Target, a Fibrobacter succinogenes major paralogous domain-containing protein from Butyricimonas: MKYMIYILLMIGMLGYACSDDKDNALPTVRPEAKGTWVDTRGEEPVTYHWVRYGKLDWMCENMKLETAPGTCFPQEITDDILQQYGYLYDFETAKTLAVDEWRLPTDEDWKALEQSLGMAAKEANAEEWRGDQVGTLMMQDSTGSGLNLGCAGYYYTTGGSGVRNTGIDGIYWSATLDSQSQGYAWTRMVIYNRSDVRRFSMLTKKGLSVRLVRDAK
Starting binder, a 69-residue minibinder: GPLSAAELAQRIAQKLPGDEAFNIVARERARRKQARGETPDSDDEEAFFEAMDEEDLISLLEDLLASLQ

A model of the two together, with the target as the first chain:
């Protein structure tokens, strides 16, 4: 009986490709500053762009640092996928990616970004899907917001091949544990064809994308 | 009469993608266990469902379905 219910929930994913476009005009949002930073920790240097919103600089690419085997996903990654999507990391590994002034954003840092993009404070505190248009703005390249959140998919710990929904879902760690759900940490999710942003918590063993932030100078 | 877990899951699957429904149910179980002072079942979502008795599962699915209406 429990396996049938599990299968029914998983089957419900099939056929729910949403491609609704909103007619509402998007606000024009531009960063307050921009620049680059070079990560020299890997075998080859990696240049990251950053954009400033309020008190923080946000990296504009997903982290690409190869870490110990079994801690960054997928293990066998092509150069094209790595450049476009970066690696996925579990929560403990994501925390180790911090370097110099760059750190994993907290749940409050994500809320501050969302409010800079037009989300009301009460809405930013809500769980699940909220912030109509804000997800669209977060995914814009340098012709718009510059934040360029991508949809790398996620790594599922019960699946041997691991990575799901590349090109569809972008799910990003925050540094903040969910104090009401032991083993969970807060995240943000965008979907390529949704305009809103999901705030929810996930098991810390999942592999998700990482963007680093630093205090604006 | 009350709906079976399978009937609840089918109705939920009509309103949410399955991975969202799965996440919400598993997290609410973890929250309920923590509120009771219990340790988590597992760091694996499938193990959450294996550890859950049917009455708890039905309760979680009923609450989720109600929240979608």
């Amino acid at each position: 009986m429990k396996y049938m219910i599990y299968i029914l929930l998983m089957i419900g994913m099939l056929g729910y490709a949403c491609s609704d476009d909103k007619d509402n005009a998007l606000p024009t949002v531009r960063p307050e500053a921009k620049g680059t930073w070079v990560d020299t920790r890997g075998e080859e240097p990696v240049t990251y762009h950053w954009v400033r919103y309020g008190k923080l600089d946000w990296m504009c690419e997903n982290m690409k640092l190869e870490t110990a085997p079994g801690t960054c996903f997928p293990q066998e990654i092509t150069d094209d996928i790595l450049q476009q999507y970066g690696y996925l990391y579990d929560f403990e590994t994501a925390k180790t990616l911090a370097v110099d002034e760059w750190r994993l954003p907290t749940d409050e840092d994500w809320k501050a970004l969302e409010q800079s993009l037009g989300m009301a404070a009460k809405e930013a505190n809500a769980e699940e899907w909220r912030g109509d248009q804000v997800g669209t703005l977060m995914m814009q390249d340098s012709t718009g917001s510059g934040l360029n959140l991508g949809c790398a998919g996620y790594y599922y710990t019960t699946g041997g091949s691991g990575v799901r929904n590349t090109g569809i879902d972008g799910i990003y760690w925050s540094a903040t544990l969910d104090s009401q759900s032991q083993g969970y940490a807060w995240t943000r999710m965008v979907i390529y064809n949704r305009s809103d942003v999901r705030r929810f918590s996930m098991l810390t063993k999942k592999g998700l994308s990482v963007r680093l932030v630093r205090d604006a100078k | 009469g009350p709906l079976s877990a399978a009937e609840l899951a089918q109705r939920i699957a009509q309103k949410l993608p399955g991975d969202e429904a799965f996440n919400i149910v598993a997290r609410e179980r973890a929250r309920r266990k923590q509120a009771r002072g219990e340790t988590p079942d597992s760091d694996d979502e499938e193990a959450f469902f294996e550890a859950m008795d049917e009455e708890d599962l039905i309760s979680l699915l009923e609450d989720l379905l109600a929240s979608l209406q």

The binder is a small bundle of helices, and it meets the target on two kinds of surface. One is the target's N-terminal helix, where K2, Y3, I5, Y6, L8, L9, M10 and M13 give a mostly nonpolar face. The other is a mixed, more polar patch: strand residues Y154, Y156, Y184, R198, F200, S201 and L203, with loop residues E127, E128, W129, T158, D178 to Q182, K205 and K206 around them. In the starting design, binder helices 1 and 4 lie against the target helix, helix 2 spans both surfaces, and helix 3 reaches from the target helix to L203 and K206.

Structures and outcomes alike are computed, the outcomes from scores of the modelled interface; no experiment has tested any of them.

Each round edits the best design so far, and a new version replaces it only if it ranks better.

Round 1: Q14K + E45W

Q: What happens when Q14 on helix 1 becomes lysine and E45 on helix 3 becomes tryptophan?

A: The modelled interaction gets much weaker, so the starting design stays the best design so far. E45 hydrogen-bonds to target Y156, lies against L203 and forms a salt bridge with K206, while Q14 only grazes Y16. With the edits, the model no longer places the binder with confidence. A likely factor is that tryptophan has no negative charge to offer K206, though the lysine arrives at the same time.

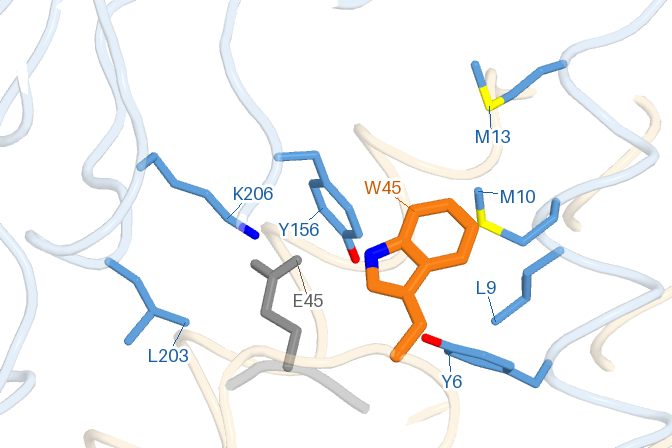
Close-up of E45W laid onto the earlier design's pose, with the old side chain gray, the new one orange and target residues including Y156, L203 and K206 blue. Dashes in these pictures mark polar contacts in a single prediction; the text follows the consensus of the predictions, so the two can differ.

Round 2: A6E + G18P

Q: How does the design respond to glutamate at A6, on helix 1, and proline at G18, at the start of helix 2?

A: It fares far worse in the prediction, and neither edit is kept. Both original residues are small and make only light contact with the target helix, A6 near I5 and L8, G18 near L9, G12 and M13. No reliable pose remains to show new contacts. Perhaps a charged glutamate sits poorly beside nonpolar I5 and L8, but the pair cannot be separated here.

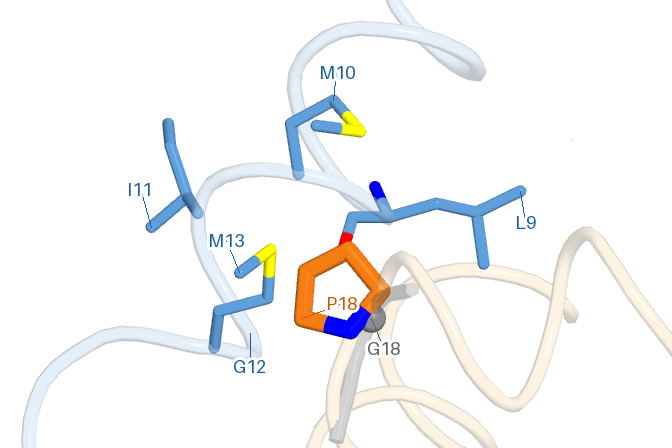
Close-up of G18P laid onto the earlier design's pose, with target residues L9, M10, I11, G12 and M13.

Round 3: A13L + L16R + E45D

Q: What if A13 on helix 1 becomes leucine, L16 in the next loop becomes arginine, and E45 on helix 3 becomes aspartate?

A: Again the modelled interaction weakens greatly, and the best design so far is unchanged. A13 and L16 have no steady target contact to lose; E45 has its links to Y156, L203 and K206. Aspartate keeps the negative charge on a shorter side chain, so charge loss is not the explanation at that position. The contacts do not show which edit does the harm.

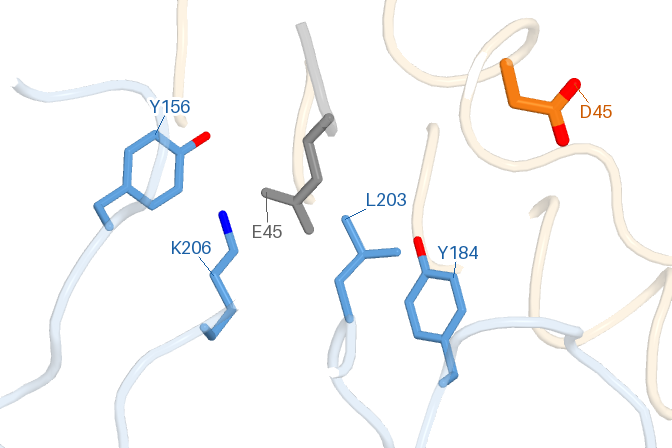
Close-up of E45D laid onto the earlier design's pose, with target residues Y156, Y184, L203 and K206.

Round 4: I24S + R27I + A30N

Q: Three edits fall along helix 2: I24 to serine, R27 to isoleucine, A30 to asparagine. What do they do?

A: Together they make the predicted interaction much weaker, and all three are dropped. R27 is a busy residue, with salt bridges to target E127 and E128, a hydrogen bond to S201, and contact with Y184. I24 touches E128, and A30 touches Y184. The edited binder has no dependable placement. Isoleucine cannot supply arginine's positive charge, which probably matters beside two glutamates, though the other edits may contribute.

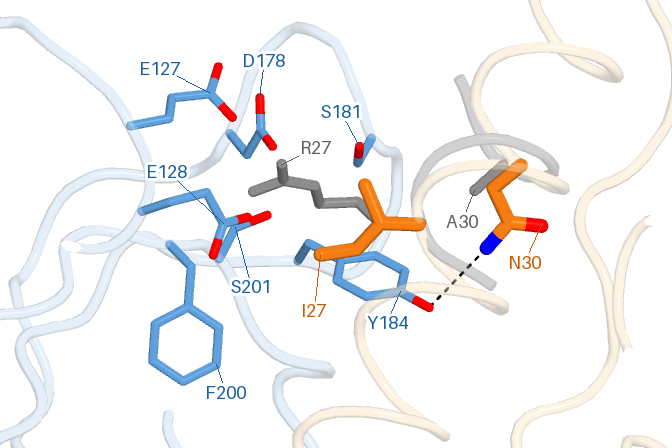
Close-up of R27I and A30N, with target residues including E127, E128, D178, Y184 and S201.

Round 5: Q14E + F22V + T39E

Q: What changes when Q14 on helix 1 becomes glutamate, F22 on helix 2 becomes valine, and T39 in the loop before helix 3 becomes glutamate?

A: The modelled interaction gets stronger, and this trio becomes the best design so far. F22 touches only target Y6, whereas V22 meets Y6, L9 and M10. E39 gains a hydrogen bond to Q182, where T39 had no steady contact. E14 loses even the light touch on Y16. Valine's smaller nonpolar side chain may suit the target helix, but the gain belongs to the three edits jointly.

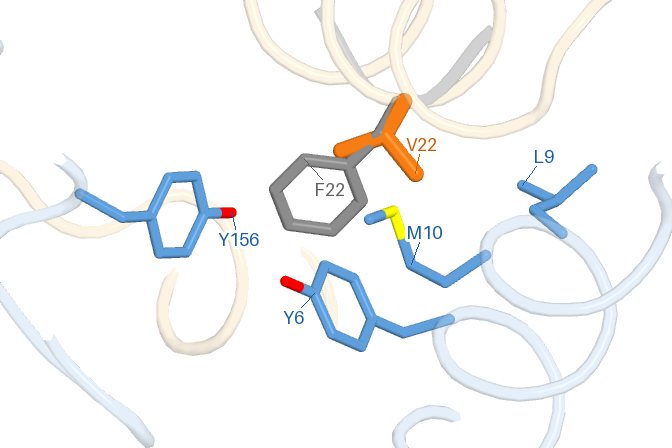
Close-up of F22V, with target residues Y6, L9, M10 and Y156.

Round 6: V22S + D43P + E50D

Q: From this new design, what follows from serine at V22 on helix 2, proline at D43 in the loop, and aspartate at E50 on helix 3?

A: A much weaker predicted interaction follows, and the edits are not carried forward. V22 rests on target Y6, L9 and M10, D43 on K205, and E50 on Y3, with a side-chain hydrogen bond to Y3's backbone. The model loses its confident pose. Small, polar serine is probably a poor partner for that nonpolar trio, though the other two edits may also count.

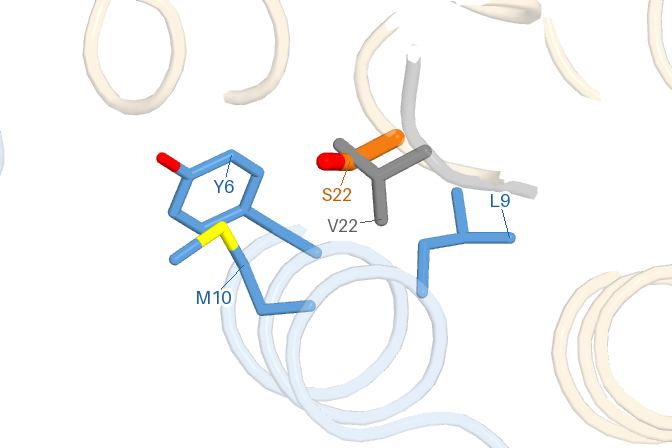
Close-up of V22S, with target residues Y6, L9 and M10.

Round 7: P17M + E20I

Q: Can P17, in the loop before helix 2, become methionine while E20 on helix 2 becomes isoleucine?

A: Not without a large predicted loss; the best design so far stands. P17 lies against target M13 and Y16. E20 hydrogen-bonds to W129 and touches R198, despite having the like-charged E128 nearby. Neither set of contacts can be traced in the edited model. Isoleucine's side chain cannot hydrogen-bond to W129, which may be part of the cost.

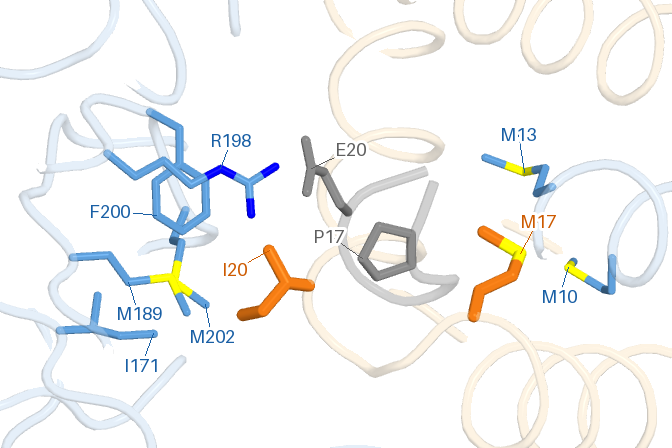
Close-up of E20I and P17M, with target residues including M10, M13, R198 and F200.

Round 8: A5D + E46A

Q: What is the effect of aspartate at A5 on helix 1 and alanine at E46 on helix 3?

A: The modelled interaction gets weaker, though less drastically than in the previous round, and the edits are set aside. D5 still touches target I5, now with a charged group against a nonpolar one. A46 keeps Y6 but loses Y3, as might be expected of a smaller side chain. Elsewhere V22 loses M10, and E50 loses its hydrogen bond to Y3's backbone.

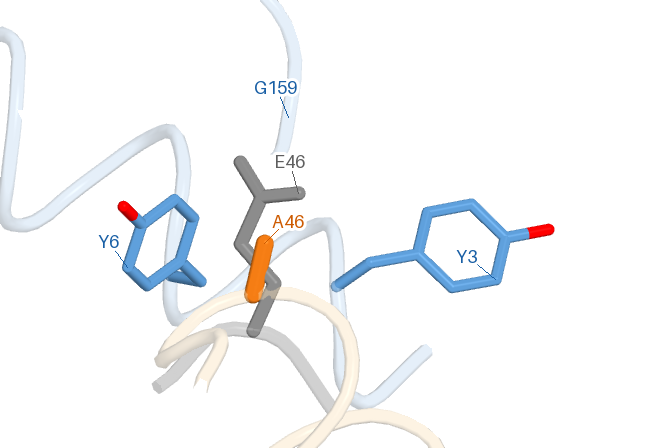
Close-up of E46A, with target residues Y3, Y6 and G159.

Round 9: D44N + E46F

Q: And if E46 becomes phenylalanine instead, with D44 in the loop just before it becoming asparagine?

A: This too is predicted to bind less well, so D44 and E46 remain. F46 touches target Y3 and Y6 and adds T158, yet the ranking falls. N44 still lies against T158 but loses the hydrogen bond D44 made there. E50 also loses its bond to Y3's backbone. That lost bonding may outweigh the extra aromatic contact, but the contacts do not settle it.

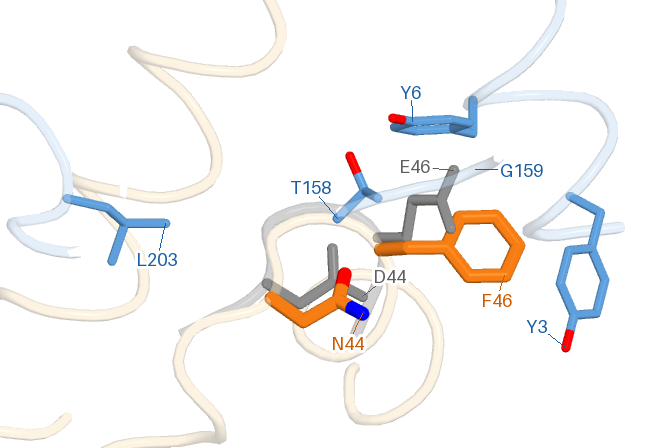
Close-up of E46F and D44N, with target residues Y3, Y6, T158, G159 and L203.

Round 10: G18P + D19E + D53P

Q: Proline returns at G18, now with D19 on helix 2 becoming glutamate and D53, in the loop before helix 4, becoming proline. What happens?

A: The modelled interaction is about the same, and the best design so far is kept. P18 rests on target G12 and Y16, while P53 loses a faint touch on K2. E19 keeps the negative charge that sits near D169, so that likely repulsion remains. Since G18P is tolerated here, it is a less likely culprit for round 2, although the two backgrounds differ.

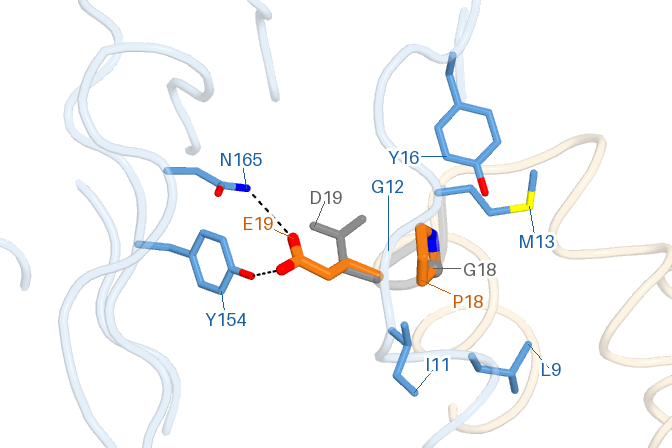
Close-up of D19E and G18P, with target residues including L9, G12, M13, Y16 and Y154.

Round 11: A9L + A13M + R31Y

Q: What if two helix 1 alanines grow, A9 to leucine and A13 to methionine, while R31 on helix 2 becomes tyrosine?

A: The prediction is much weaker, and nothing is adopted. A9 sits against target L9 and A13 against G12. R31 forms salt bridges with E127 and D178 and a hydrogen bond to S181. The edited complex has no trustworthy pose. Tyrosine lacks the positive charge that answers those two acids, a plausible part of the loss, but the larger helix 1 residues could matter as well.

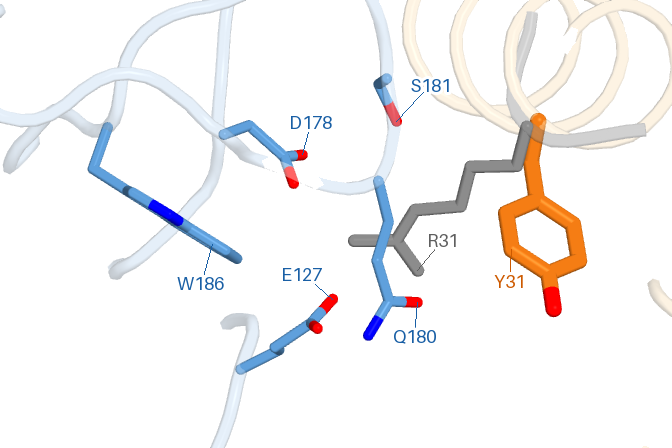
Close-up of R31Y laid onto the earlier design's pose, with target residues E127, D178, Q180, S181 and W186.

Round 12: P17M + E38T + F49W

Q: How do methionine at P17, threonine at E38 in the loop, and tryptophan at F49 on helix 3 fare together?

A: Badly: the modelled interaction is much weaker, and the previous design holds. F49 nestles among target I5, Y6 and L9, P17 meets M13 and Y16, and E38 only brushes Q182. The model cannot settle on a placement. Tryptophan is aromatic too, so size rather than chemistry may be the issue at F49. P17M, however, has now been part of two large losses.

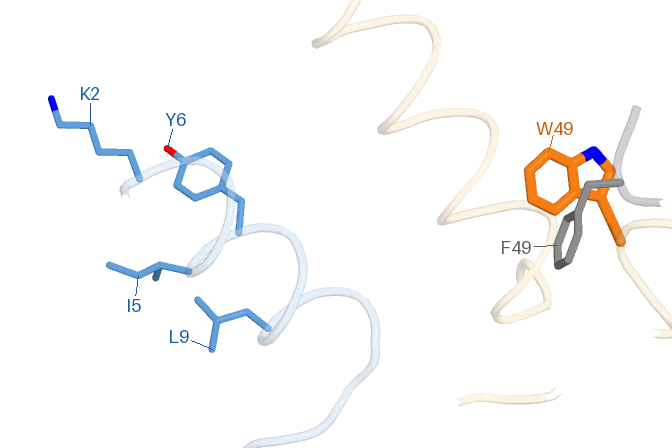
Close-up of F49W, with target residues K2, I5, Y6 and L9.

Round 13: A30V + E45D

Q: Aspartate comes back at E45, this time with A30 on helix 2 becoming valine. What is the result?

A: The modelled interaction gets stronger, and this pair joins the best design so far. V30 touches target S181 as well as Y184, as a larger nonpolar side chain might. D45 gives up the hydrogen bond to Y156 but keeps L203 and the salt bridge with K206. R27 also gains a salt bridge with D178, and R31 a hydrogen bond to Q180. The two edits share the credit, and E45D is evidently workable in this setting.

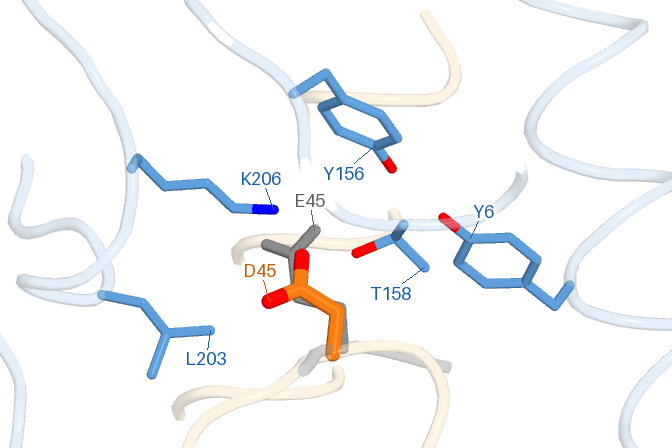
Close-up of E45D, with target residues Y6, Y156, T158, L203 and K206.

Round 14: A6E + L16I

Q: What do glutamate at A6 on helix 1 and isoleucine at L16 in the loop do to the updated design?

A: They weaken the predicted interaction greatly, and the design reverts. The binder shifts on the target. E6 now lies against M4, while A9 and I12 both lose L9 and P17 loses Y16. L16 has no steady contact before or after. A charge facing the nonpolar target helix may again be unfavorable, since A6E also featured in round 2's large loss.

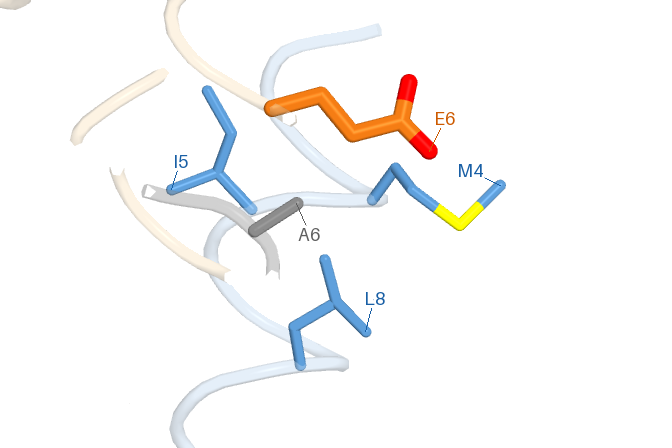
Close-up of A6E, with target residues M4, I5 and L8.

Round 15: F48L + E50A

Q: Can two helix 3 side chains be trimmed, F48 to leucine and E50 to alanine?

A: The prediction hardly moves, and the existing design is retained. L48 keeps target L203 but loses Y184, and A50 loses Y3. The hydrogen bond from residue 50 to K2 survives, presumably because the binder's backbone makes it. A new salt bridge between E20 and R198 may help offset the losses.

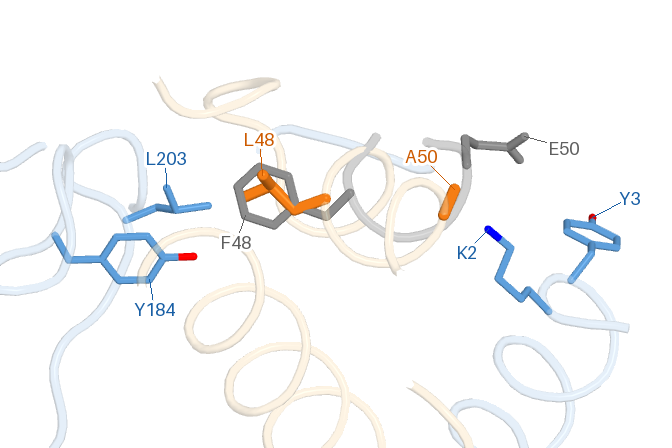
Close-up of E50A and F48L, with target residues K2, Y3, Y184 and L203.

Round 16: A13M + R27S + M52Y

Q: What follows from methionine at A13 on helix 1, serine at R27 on helix 2, and tyrosine at M52 in the loop after helix 3?

A: The modelled interaction becomes much weaker, and all three edits are discarded. R27 holds salt bridges with target E127 and D178 and a hydrogen bond to S201. A13 barely reaches G12, and M52 bonds to K2 through its backbone. None of this survives in a confident model. Serine, like isoleucine in round 4, cannot replace arginine's charge, which is probably one cause among several.

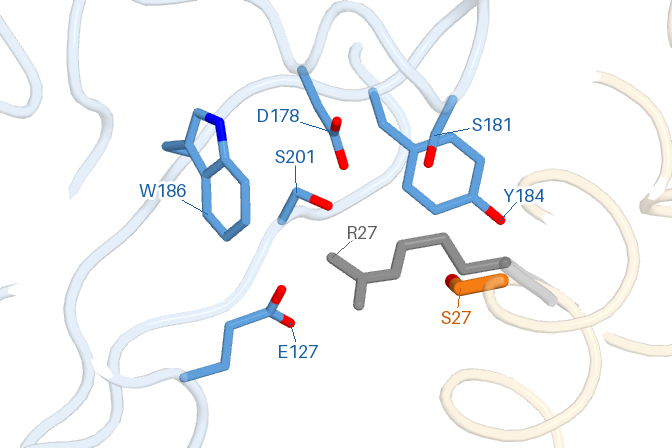
Close-up of R27S laid onto the earlier design's pose, with target residues including E127, D178, S181, Y184 and S201.

Round 17: F48L + M52W + L61F

Q: What if F48L is combined with tryptophan at M52 and phenylalanine at L61 on helix 4?

A: The predicted interaction is much weaker, and the best design so far does not change. The binder moves, and all three edited positions end without steady target contact. M52's backbone bond to K2 goes, as does D19's hydrogen bond to Y154. F48L was tolerated in round 15, so suspicion falls on the two added aromatics or on the combination; bulk is a possible reason.

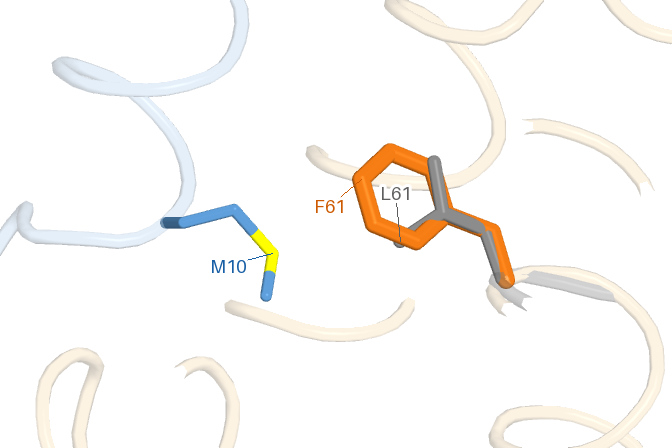
Close-up of L61F, with the old binder laid onto the new pose and target residue M10.

The final design

The best design overall is the one from round 13, carrying Q14E, F22V, A30V, T39E and E45D. Its modelled interaction is stronger than that of the starting design.

Final binder: GPLSAAELAQRIAEKLPGDEAVNIVARERVRRKQARGEEPDSDDDEAFFEAMDEEDLISLLEDLLASLQ

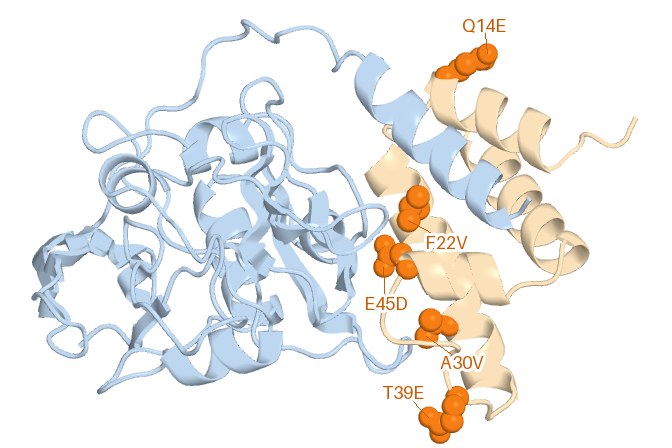
The whole final complex, with the target pale blue, the binder pale orange, and the side chains that differ from the start as orange spheres.

What this target wants

The predictions favor a binder that treats the two surfaces differently. Against the target's N-terminal helix, they favor nonpolar side chains of modest size: V22 and F49 meet Y6 and L9, and L57 meets I5. Serine at 22 and tryptophan at 49 both appear in large losses, though never alone. On helix 1, small residues look safest. A6E and larger residues at A13 occur only in groups that fare far worse, as does P17M in the following loop.

Against the polar patch, charge should be matched. R27 and R31 face E127 and D178, and every edit that removed either arginine came with a large predicted loss, always in company. A negative residue at 45 suits K206; aspartate served in one round and failed in a different combination. N23, which bonds to R198 and S201, was never varied, so its importance is only inferred from its contacts.

Some positions look more forgiving. G18P, F48L and E50A each appear in a round with little change. E46 is better left alone, since both alanine and phenylalanine accompanied weaker predictions, and so is M52, where both aromatics tried came with large losses.